Q: What surface does the binder cover on this target, a plasmid stabilization system protein from Pseudomonadota?

A: A mostly helical face, where glutamates lie among hydrophobic side chains, plus a tryptophan on a neighbouring strand.

Q: Here is the target sequence: MGIVWTEEAIGDLEEILAYYYAEAGPATAQAVEERIVAEIMALTTFPERIRTSDRVPGARELVVRRLPYVVFVKGVPDGVVVLNVVHTARKFPE

The binder is a nanobody, numbered sequentially along its chain, and it starts as: QVQLQESGGGLVQPGGSLRLSCTASESGVRLLRAGWYRQISGKERELVARIRRLDGSTDYSDSVKGRFTITRDNTKNTVYLQMNSLKRGDTAVYYCNARIVSRGGLQEIWGQGTQVTVSS

This is the structural model for those sequences.
């Protein structure tokens, strides 16, 4: 199962990394990134964790455990496309 | 403050090989996307190859596919461009370009450029 990142999702993750680099340093930023990526990779085993998004039509949502982030994804025949990674308290762009 | 250290350029005959390297000079920095652009005399700067840290995906211009290979060493903040089967048309100044993250935030930085000359 493959994971494809949109430019938007890459930018989102880079902003998250920049935040944690400033607030907590490189090691913490890496751990946050690894958790987000691991939660996405786990969808190959636990696909029930994604649900239809009311907030982004045509997408599914994955809530990242123990971090304040939601990942928006789209399923494709051989994997998932990561559309965005956003803070759970953040107002969504529509 | 953060600078890219480039090496590996020079003069080579057609059919030869060169390996370029590009390293971020400061600790506490991570390369997010890095690669090379080149400027052939009289032309606009063009993408040659780049690689993303997140998923290892690569992007090559059509003119170099199959001849050039970009790789990275995340432990050294270094990216490499292996250039094989070099042609006279590959003669250019090669600029390392990187998007980095540090405590100072996100930055895009350019190296000073390395001359590659393919000539008999």
């Amino acid at each position: 199962m493959g994971i494809v990142w949109t430019e938007e999702a890459i930018g989102d993750l880079e902003e998250i990394l920049a935040y944690y680099y400033a607030e907590a340093g490189p090691a913490t930023a890496q751990a946050v990134e690894e958790r987000i990526v691991a939660e996405i990779m786990a969808l190959t085993t636990f696909p029930e964790r994604i649900r239809t998004s009311d907030r982004v039509p045509g997408a599914r949502e994955l809530v990242v455990r123990r971090l304040p982030y939601v990942v928006f994804v789209k399923g494709v025949p051989d994997g998932v496309v990561v559309l965005n990674v956003v803070h759970t308290a953040r107002k969504f762009p529509e | 403050q953060v600078q890219l250290q480039e090496s590996g350029g020079g003069l080579v005959q057609p059919g030869g090989s060169l390996r370029l390297s590009c390293t971020a000079s400061e600790s506490g920095v991570r390369l997010l996307r890095a690669g090379w652009y080149r400027q052939i005399s009289g032309k606009e700067r063009e993408l040659v190859a780049r690689i993303r840290r997140l998923d290892g995906s690569t992007d090559y211009s059509d003119s170099v596919k199959g001849r050039f290979t970009i790789t990275r060493d995340n432990t050294k903040n270094t990216v490499y461009l292996q250039m094989n089967s070099l042609k006279r048309g590959d003669t250019a100044v090669y600029y390392c370009n990187a998007r980095i993250v540090s405590r100072g935030g996100l930055q895009e930085i350019w190296g000073q450029g390395t001359q590659v000359t393919v000539s008999s």

How is each candidate judged?

A: Every structure and effect here comes from computational prediction, not measurement. Each candidate carries replacements in the binder and is compared with the parent sequence, the best design so far.

Q: Is L32I with R52K likely to harm binding?

A: Yes, severe harm is predicted. In the parent, L32 in CDR1 rests against target E14, while R52 in CDR2 forms a salt bridge with target E7 and touches target I10. The candidate cannot be placed reliably, so contacts do not explain why such conservative replacements cost so much.

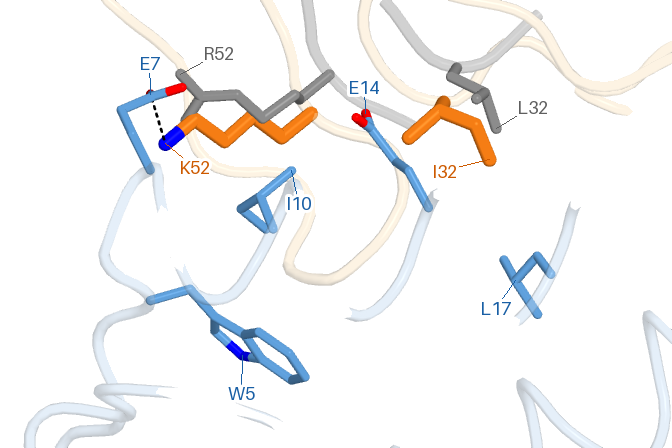
L32I and R52K near target E7, I10 and E14, with old side chains gray, new ones orange and target residues blue. Throughout, dashed lines are the polar contacts of just the one model drawn; the text goes by what most predictions agree on, which may be fewer bonds.

Q: Would the L32D, L54G candidate bind less or more avidly than the parent?

A: Far less avidly, by prediction. Glycine removes the CDR2 side chain lying against target W5 and L13, and aspartate puts a negative charge near target E14. Either could be responsible, but no dependable pose emerges.

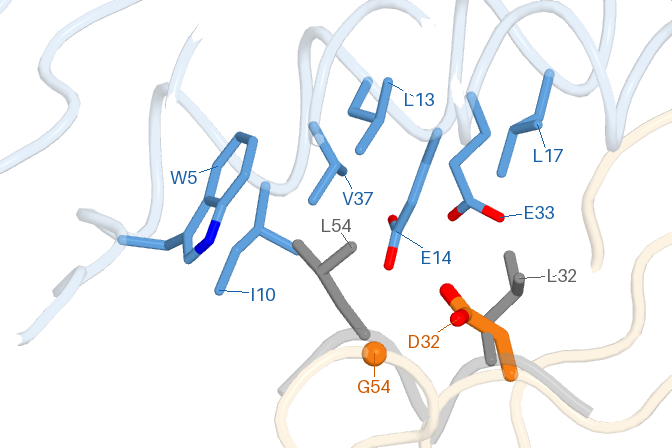
L32D and L54G, laid onto the parent's pose, near target W5, L13 and E14.

Q: Does L32F with L106A favour binding or disfavour it?

A: It is predicted to disfavour it. F32 reaches target L13 and L17 as well as E14, but in CDR3, A106 only grazes target E14 and A18, where leucine packs. That loss may outweigh the contacts gained here and elsewhere.

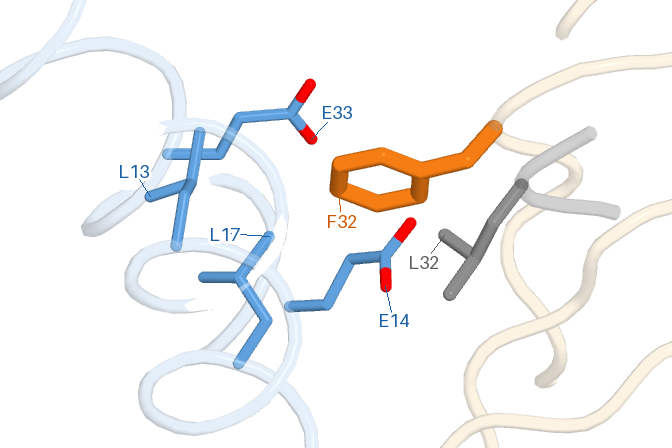
L32F beside target L13, E14 and L17.

Q: True or false: D55F with L106F would favour binding.

A: False; it is expected to disfavour binding strongly. D55 in CDR2 only brushes target W5, and L106 already fits against the helix. The rings may be too bulky, though there is no reliable pose to check.

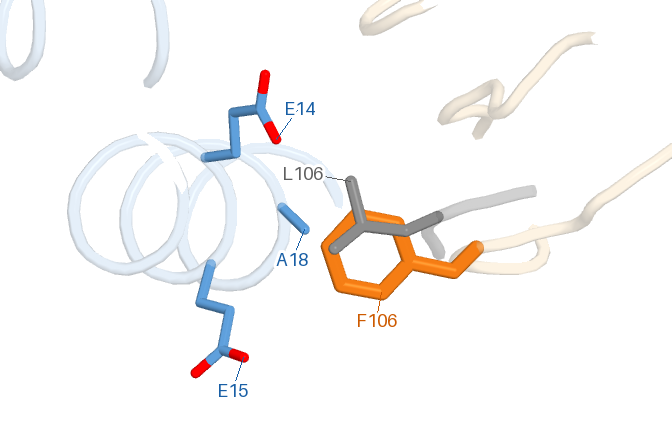
L106F beside target E14, E15 and A18.

Q: Are G28K, D55W and V101P together likely to be harmful?

A: Yes, likely very harmful, with no clear placement on the target. In the parent, G28 in CDR1 skims target Y21, and V101 in CDR3 sits against target A18 and Y21. Proline might distort CDR3, but the three effects cannot be separated.

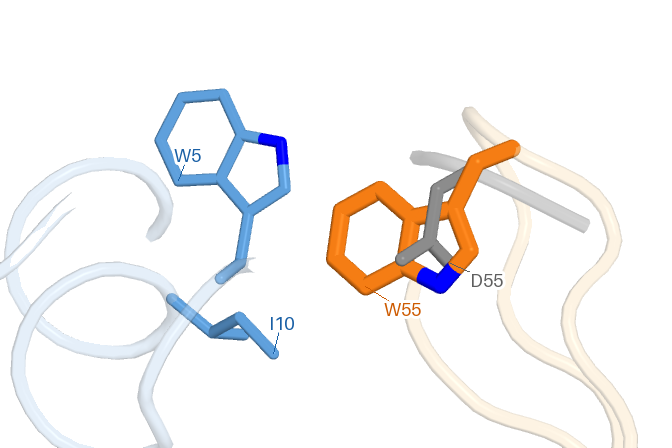
D55W, laid onto the parent's pose, near target W5 and I10.

Q: Would S102A alone bind less or more avidly?

A: Much less avidly, the prediction says, and the pose becomes uncertain. S102 in CDR3 hardly meets target Y21, so its contacts do not explain this.

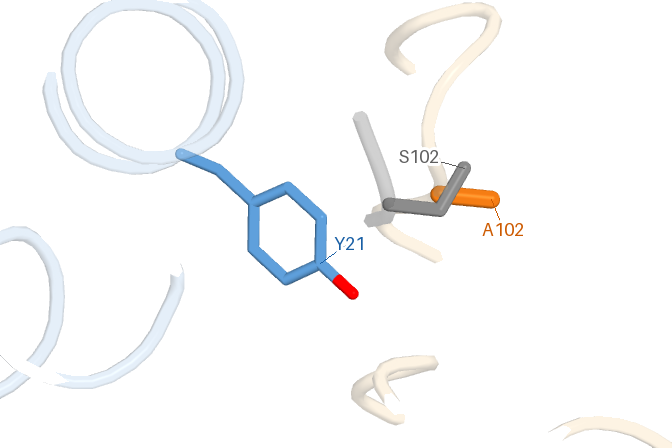
S102A near target Y21.

Q: Does R99N favour binding or disfavour it?

A: It sharply disfavours predicted binding. R99 in CDR3 forms a salt bridge with target E14, and with the shorter, neutral asparagine no trustworthy pose remains. As this is the only replacement, the charge pair probably matters.

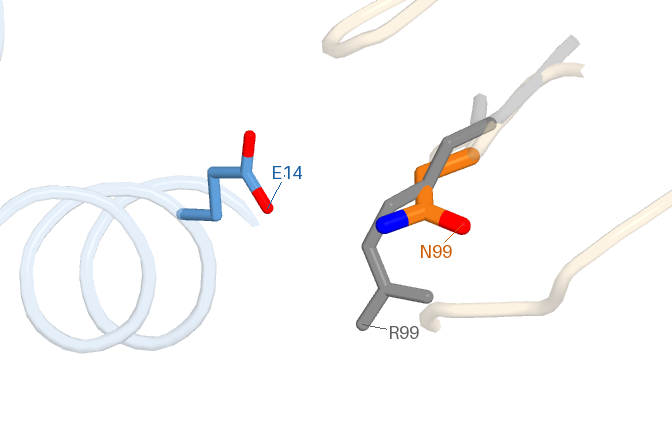
R99N beside target E14.

Q: True or false: R30F would favour binding.

A: True, as modelled, and this becomes the parent sequence. R30 in CDR1 packs and hydrogen-bonds with target Y21 and Q30, and pairs with target E33. Phenylalanine gives up the polar bonds and nestles among target L17, Y21, P26 and Q30, while the binder's G28 backbone gains a hydrogen bond to target Y21. This largely nonpolar patch seems to prefer a ring to a charge.

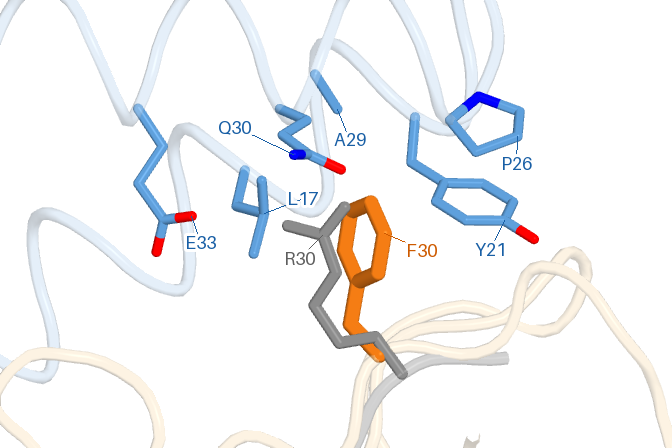
R30F among target L17, Y21, P26 and Q30.

Q: Is R52K with R53H likely to hurt?

A: Yes, it likely weakens binding. K52 keeps the salt bridge to target E7 but leaves target I10, and H53 offers target E33 a hydrogen bond in place of a salt bridge. A new bridge from binder R33 to target E14 apparently does not compensate.

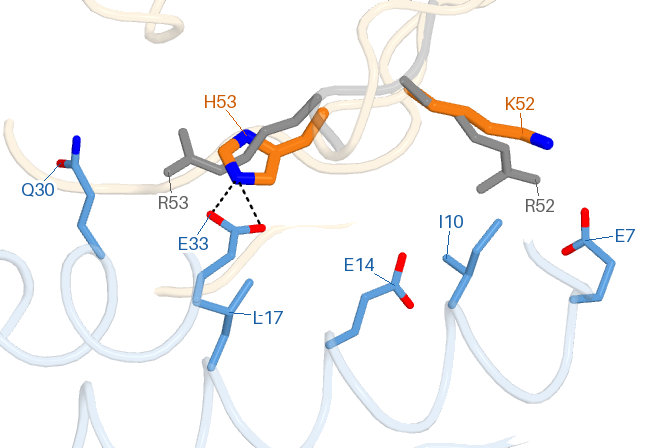
R52K and R53H near target E7, I10 and E33.

Q: Would V101W with L106V bind less or more avidly?

A: Far less avidly, in the prediction, and without a settled pose. L106 only skims target E15 and A18 in this parent, whereas V101 lies against target A18 and Y21. Tryptophan may crowd that spot, though neither replacement is isolated.

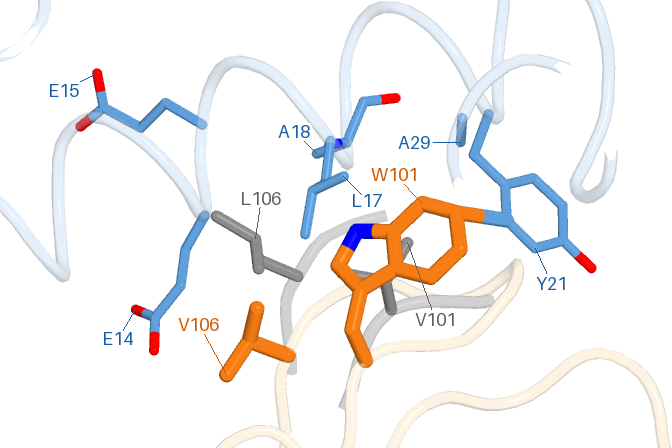
V101W and L106V near target E15, A18 and Y21.

Q: Does F30G with L32P favour binding or disfavour it?

A: It is expected to disfavour it heavily. Glycine removes the ring beside target L17 and Y21, and proline restricts the backbone where L32 meets target E14. The resulting complex is too uncertain to inspect.

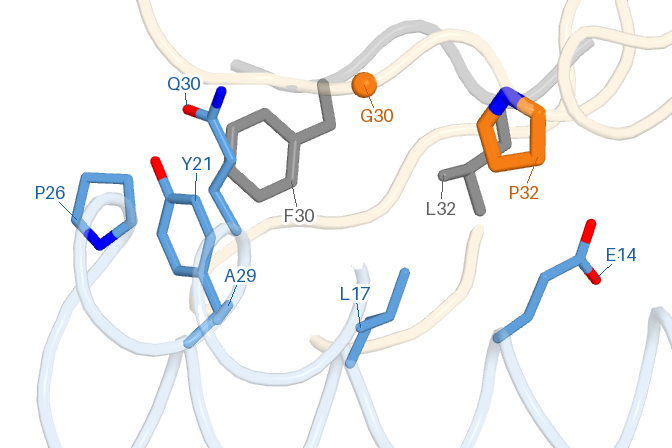
F30G and L32P near target E14, L17, Y21 and P26.

Q: True or false: L32P with S102G would favour binding.

A: False; predicted binding is about unchanged, and the parent stays. P32 still rests on target E14, and G102, like serine, scarcely reaches target Y21. Tolerance of proline here points to F30G as the likelier problem in the previous candidate.

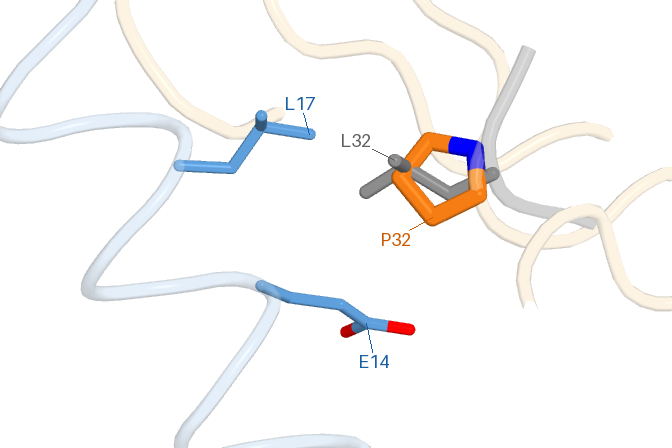
L32P beside target E14 and L17.

Q: Is V29G with S102L likely to be harmful?

A: Yes, likely harmful. Both positions only brush target Y21, before and after, but binder F30 loses its packing against target Q30. Glycine next door may loosen CDR1.

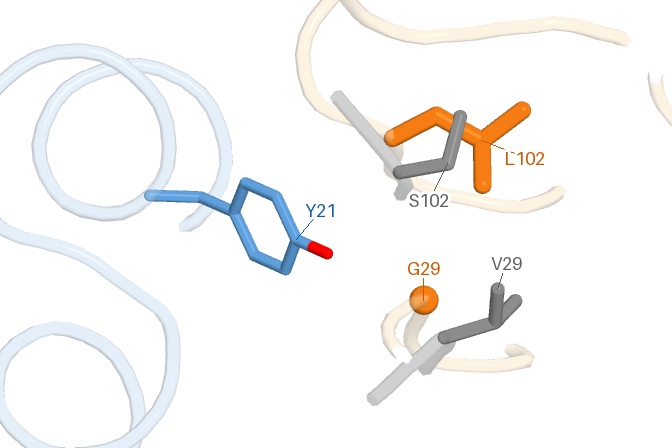
V29G and S102L near target Y21.

Q: Would a candidate with F30L, R53S and R99N bind less or more avidly?

A: It is computed to bind far less avidly. L30 keeps target Y21 and Q30 but loses target L17 and P26. S53 gives up the salt bridge to target E33, and N99 meets target E14 with packing and a hydrogen bond but no charge. Binder K76 picks up target E33, seemingly too little to offset these losses.

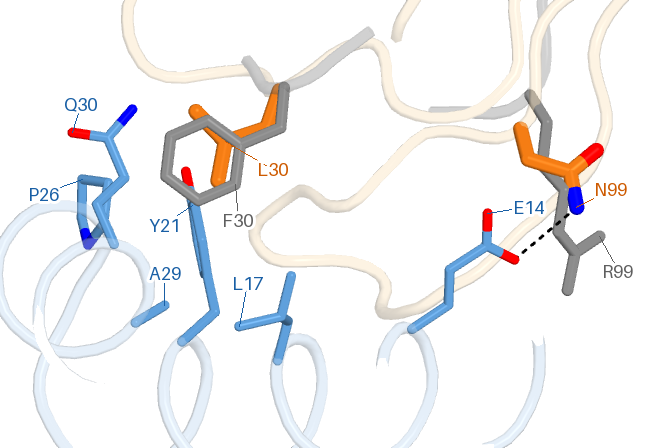
F30L and R99N near target E14, L17, Y21 and Q30.

Q: Do F30G, D55S and L106Y favour binding or disfavour it?

A: They greatly disfavour modelled binding, leaving no credible pose. The parent's D55 and L106 make only glancing contact, so losing the F30 ring is the natural suspect, although it is not tested alone.

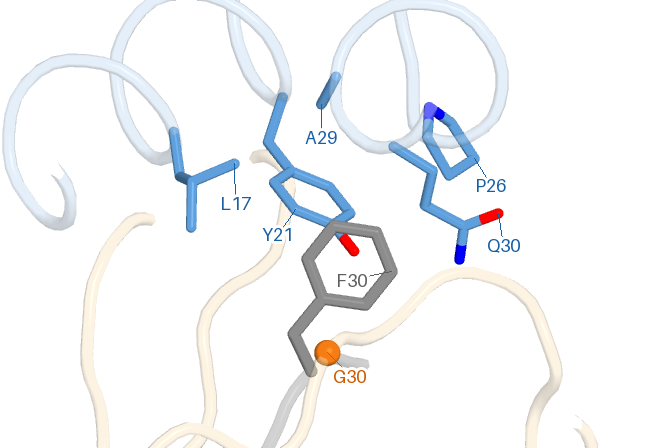
F30G among target L17, Y21, P26 and Q30.

Q: True or false: S102I with L106R would favour binding.

A: False; weaker binding is predicted. R106 lies more closely against target E15 and A18 than leucine does, though without a salt bridge, and I102 remains at the fringe of target Y21. The contacts do not account for the decline.

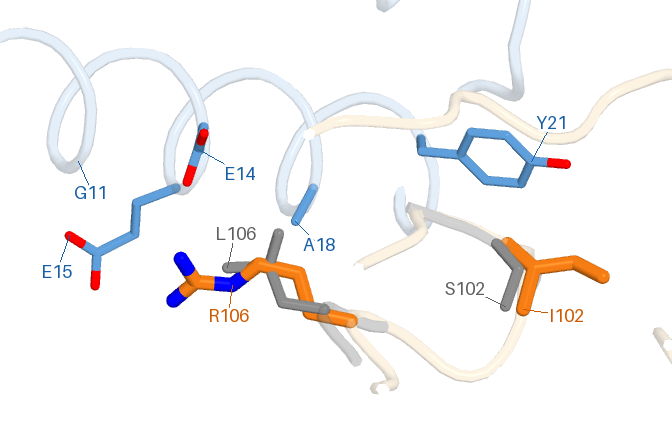
S102I and L106R near target E15, A18 and Y21.

Q: Are G28A, L54F and S57N likely to be harmful?

A: No, likely beneficial, and all three enter the parent sequence. Where L54 touches target W5 and L13, F54 spreads across target I10, L13, E14, L17, E33 and V37. A28 keeps the backbone bond to target Y21 and adds contact with target P26, while position 57 makes no steady contact. Binder R53 and D55 also settle against target E33 and W5, respectively. The larger ring plausibly fills the space between helices, but cannot take sole credit.

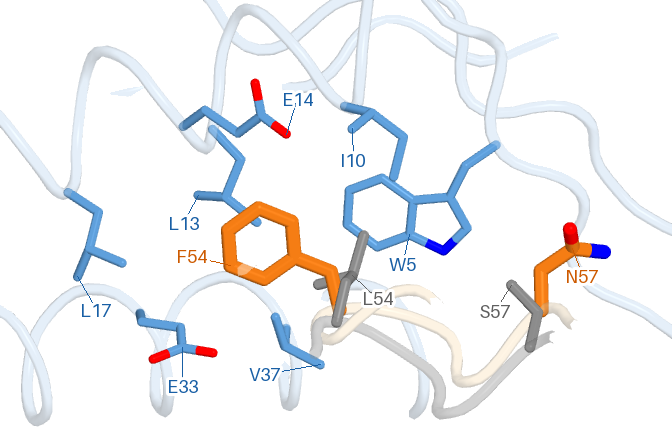
L54F and S57N with target I10, L13, L17, E33 and V37.

Q: Would R52G with E108K bind less or more avidly?

A: More avidly, by prediction, so both are carried forward. G52 abandons target E7 and I10, and position 108 in CDR3 has no lasting contact either way. Binder F54 gains target W5 and loses target L17, and binder F30 adds target A29. Removing arginine may let CDR2 resettle, or lysine may suit the acidic face from a distance; the contacts leave this open.

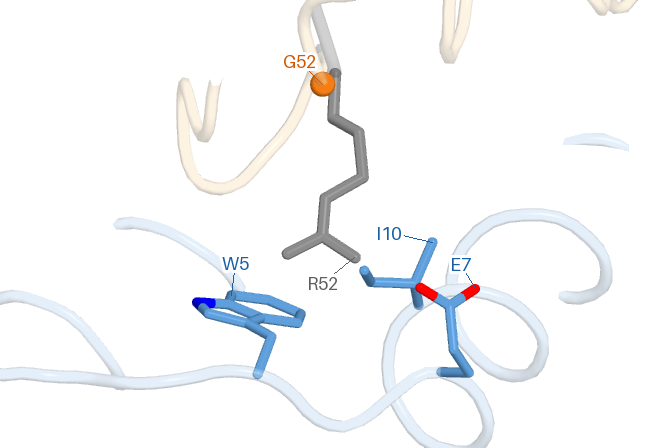
R52G near target W5, E7 and I10.

Q: Do L32N, F54L and L106V favour binding or disfavour it?

A: They strongly disfavour predicted binding, and the pose shifts. N32 touches target I10 and makes a backbone hydrogen bond with target E14, but L54 loses target E14 and E33. V106 merely grazes target A18, where leucine covers target E14, E15 and A18. Binder A28 and F30 also let go of target Y21, suggesting that the disturbance spreads across the interface.

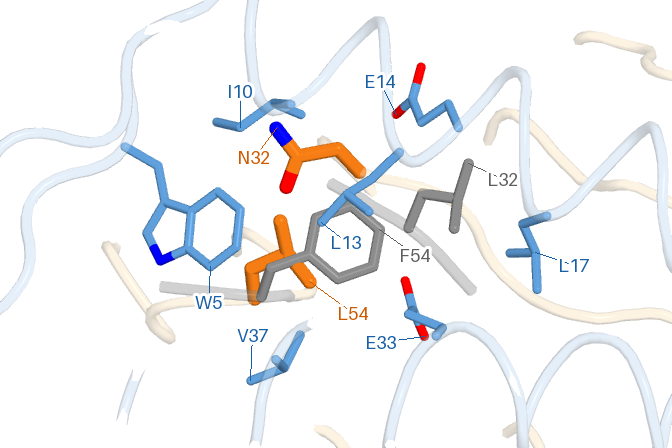
L32N and F54L near target I10, L13, E14 and E33.

Q: Which design comes out best overall?

A: The one carrying G28A, R30F, R52G, L54F, S57N and E108K. It is predicted to bind far better than the start, with a confidently modelled interface: QVQLQESGGGLVQPGGSLRLSCTASESAVFLLRAGWYRQISGKERELVARIGRFDGNTDYSDSVKGRFTITRDNTKNTVYLQMNSLKRGDTAVYYCNARIVSRGGLQKIWGQGTQVTVSS

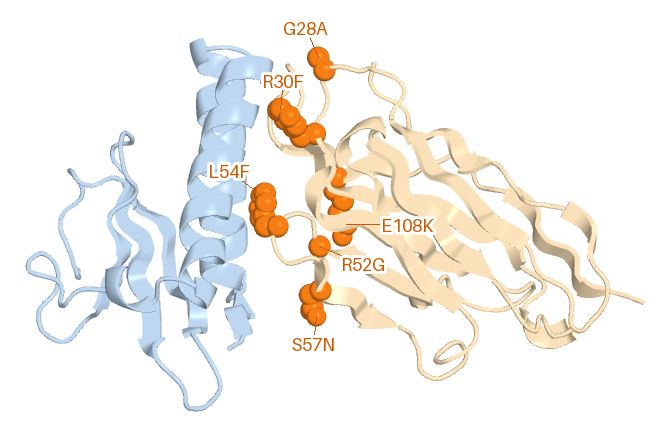
The whole final complex, with the target pale blue, the binder pale orange and side chains that differ from the start as orange spheres.

Q: What does this target want from a binder?

A: The predictions favour two aromatic anchors: F30 against target L17, Y21, P26, A29 and Q30, and F54 against target W5, I10, L13, E14 and E33. Around them they favour positive charges, with binder R99, R53 and R33 pairing with target E14, E33 and E7, respectively. Aliphatic side chains at binder L32, V101 and L106 cover the helix, and the A28 backbone holds target Y21.

Candidates that shrink either anchor, remove the charge of R99, or replace R53, V101 or L106 all fare worse in prediction, though mostly with other replacements alongside. Binder S102 deserves caution despite its slight contact. Not every salt bridge needs keeping, since the best design does without R52.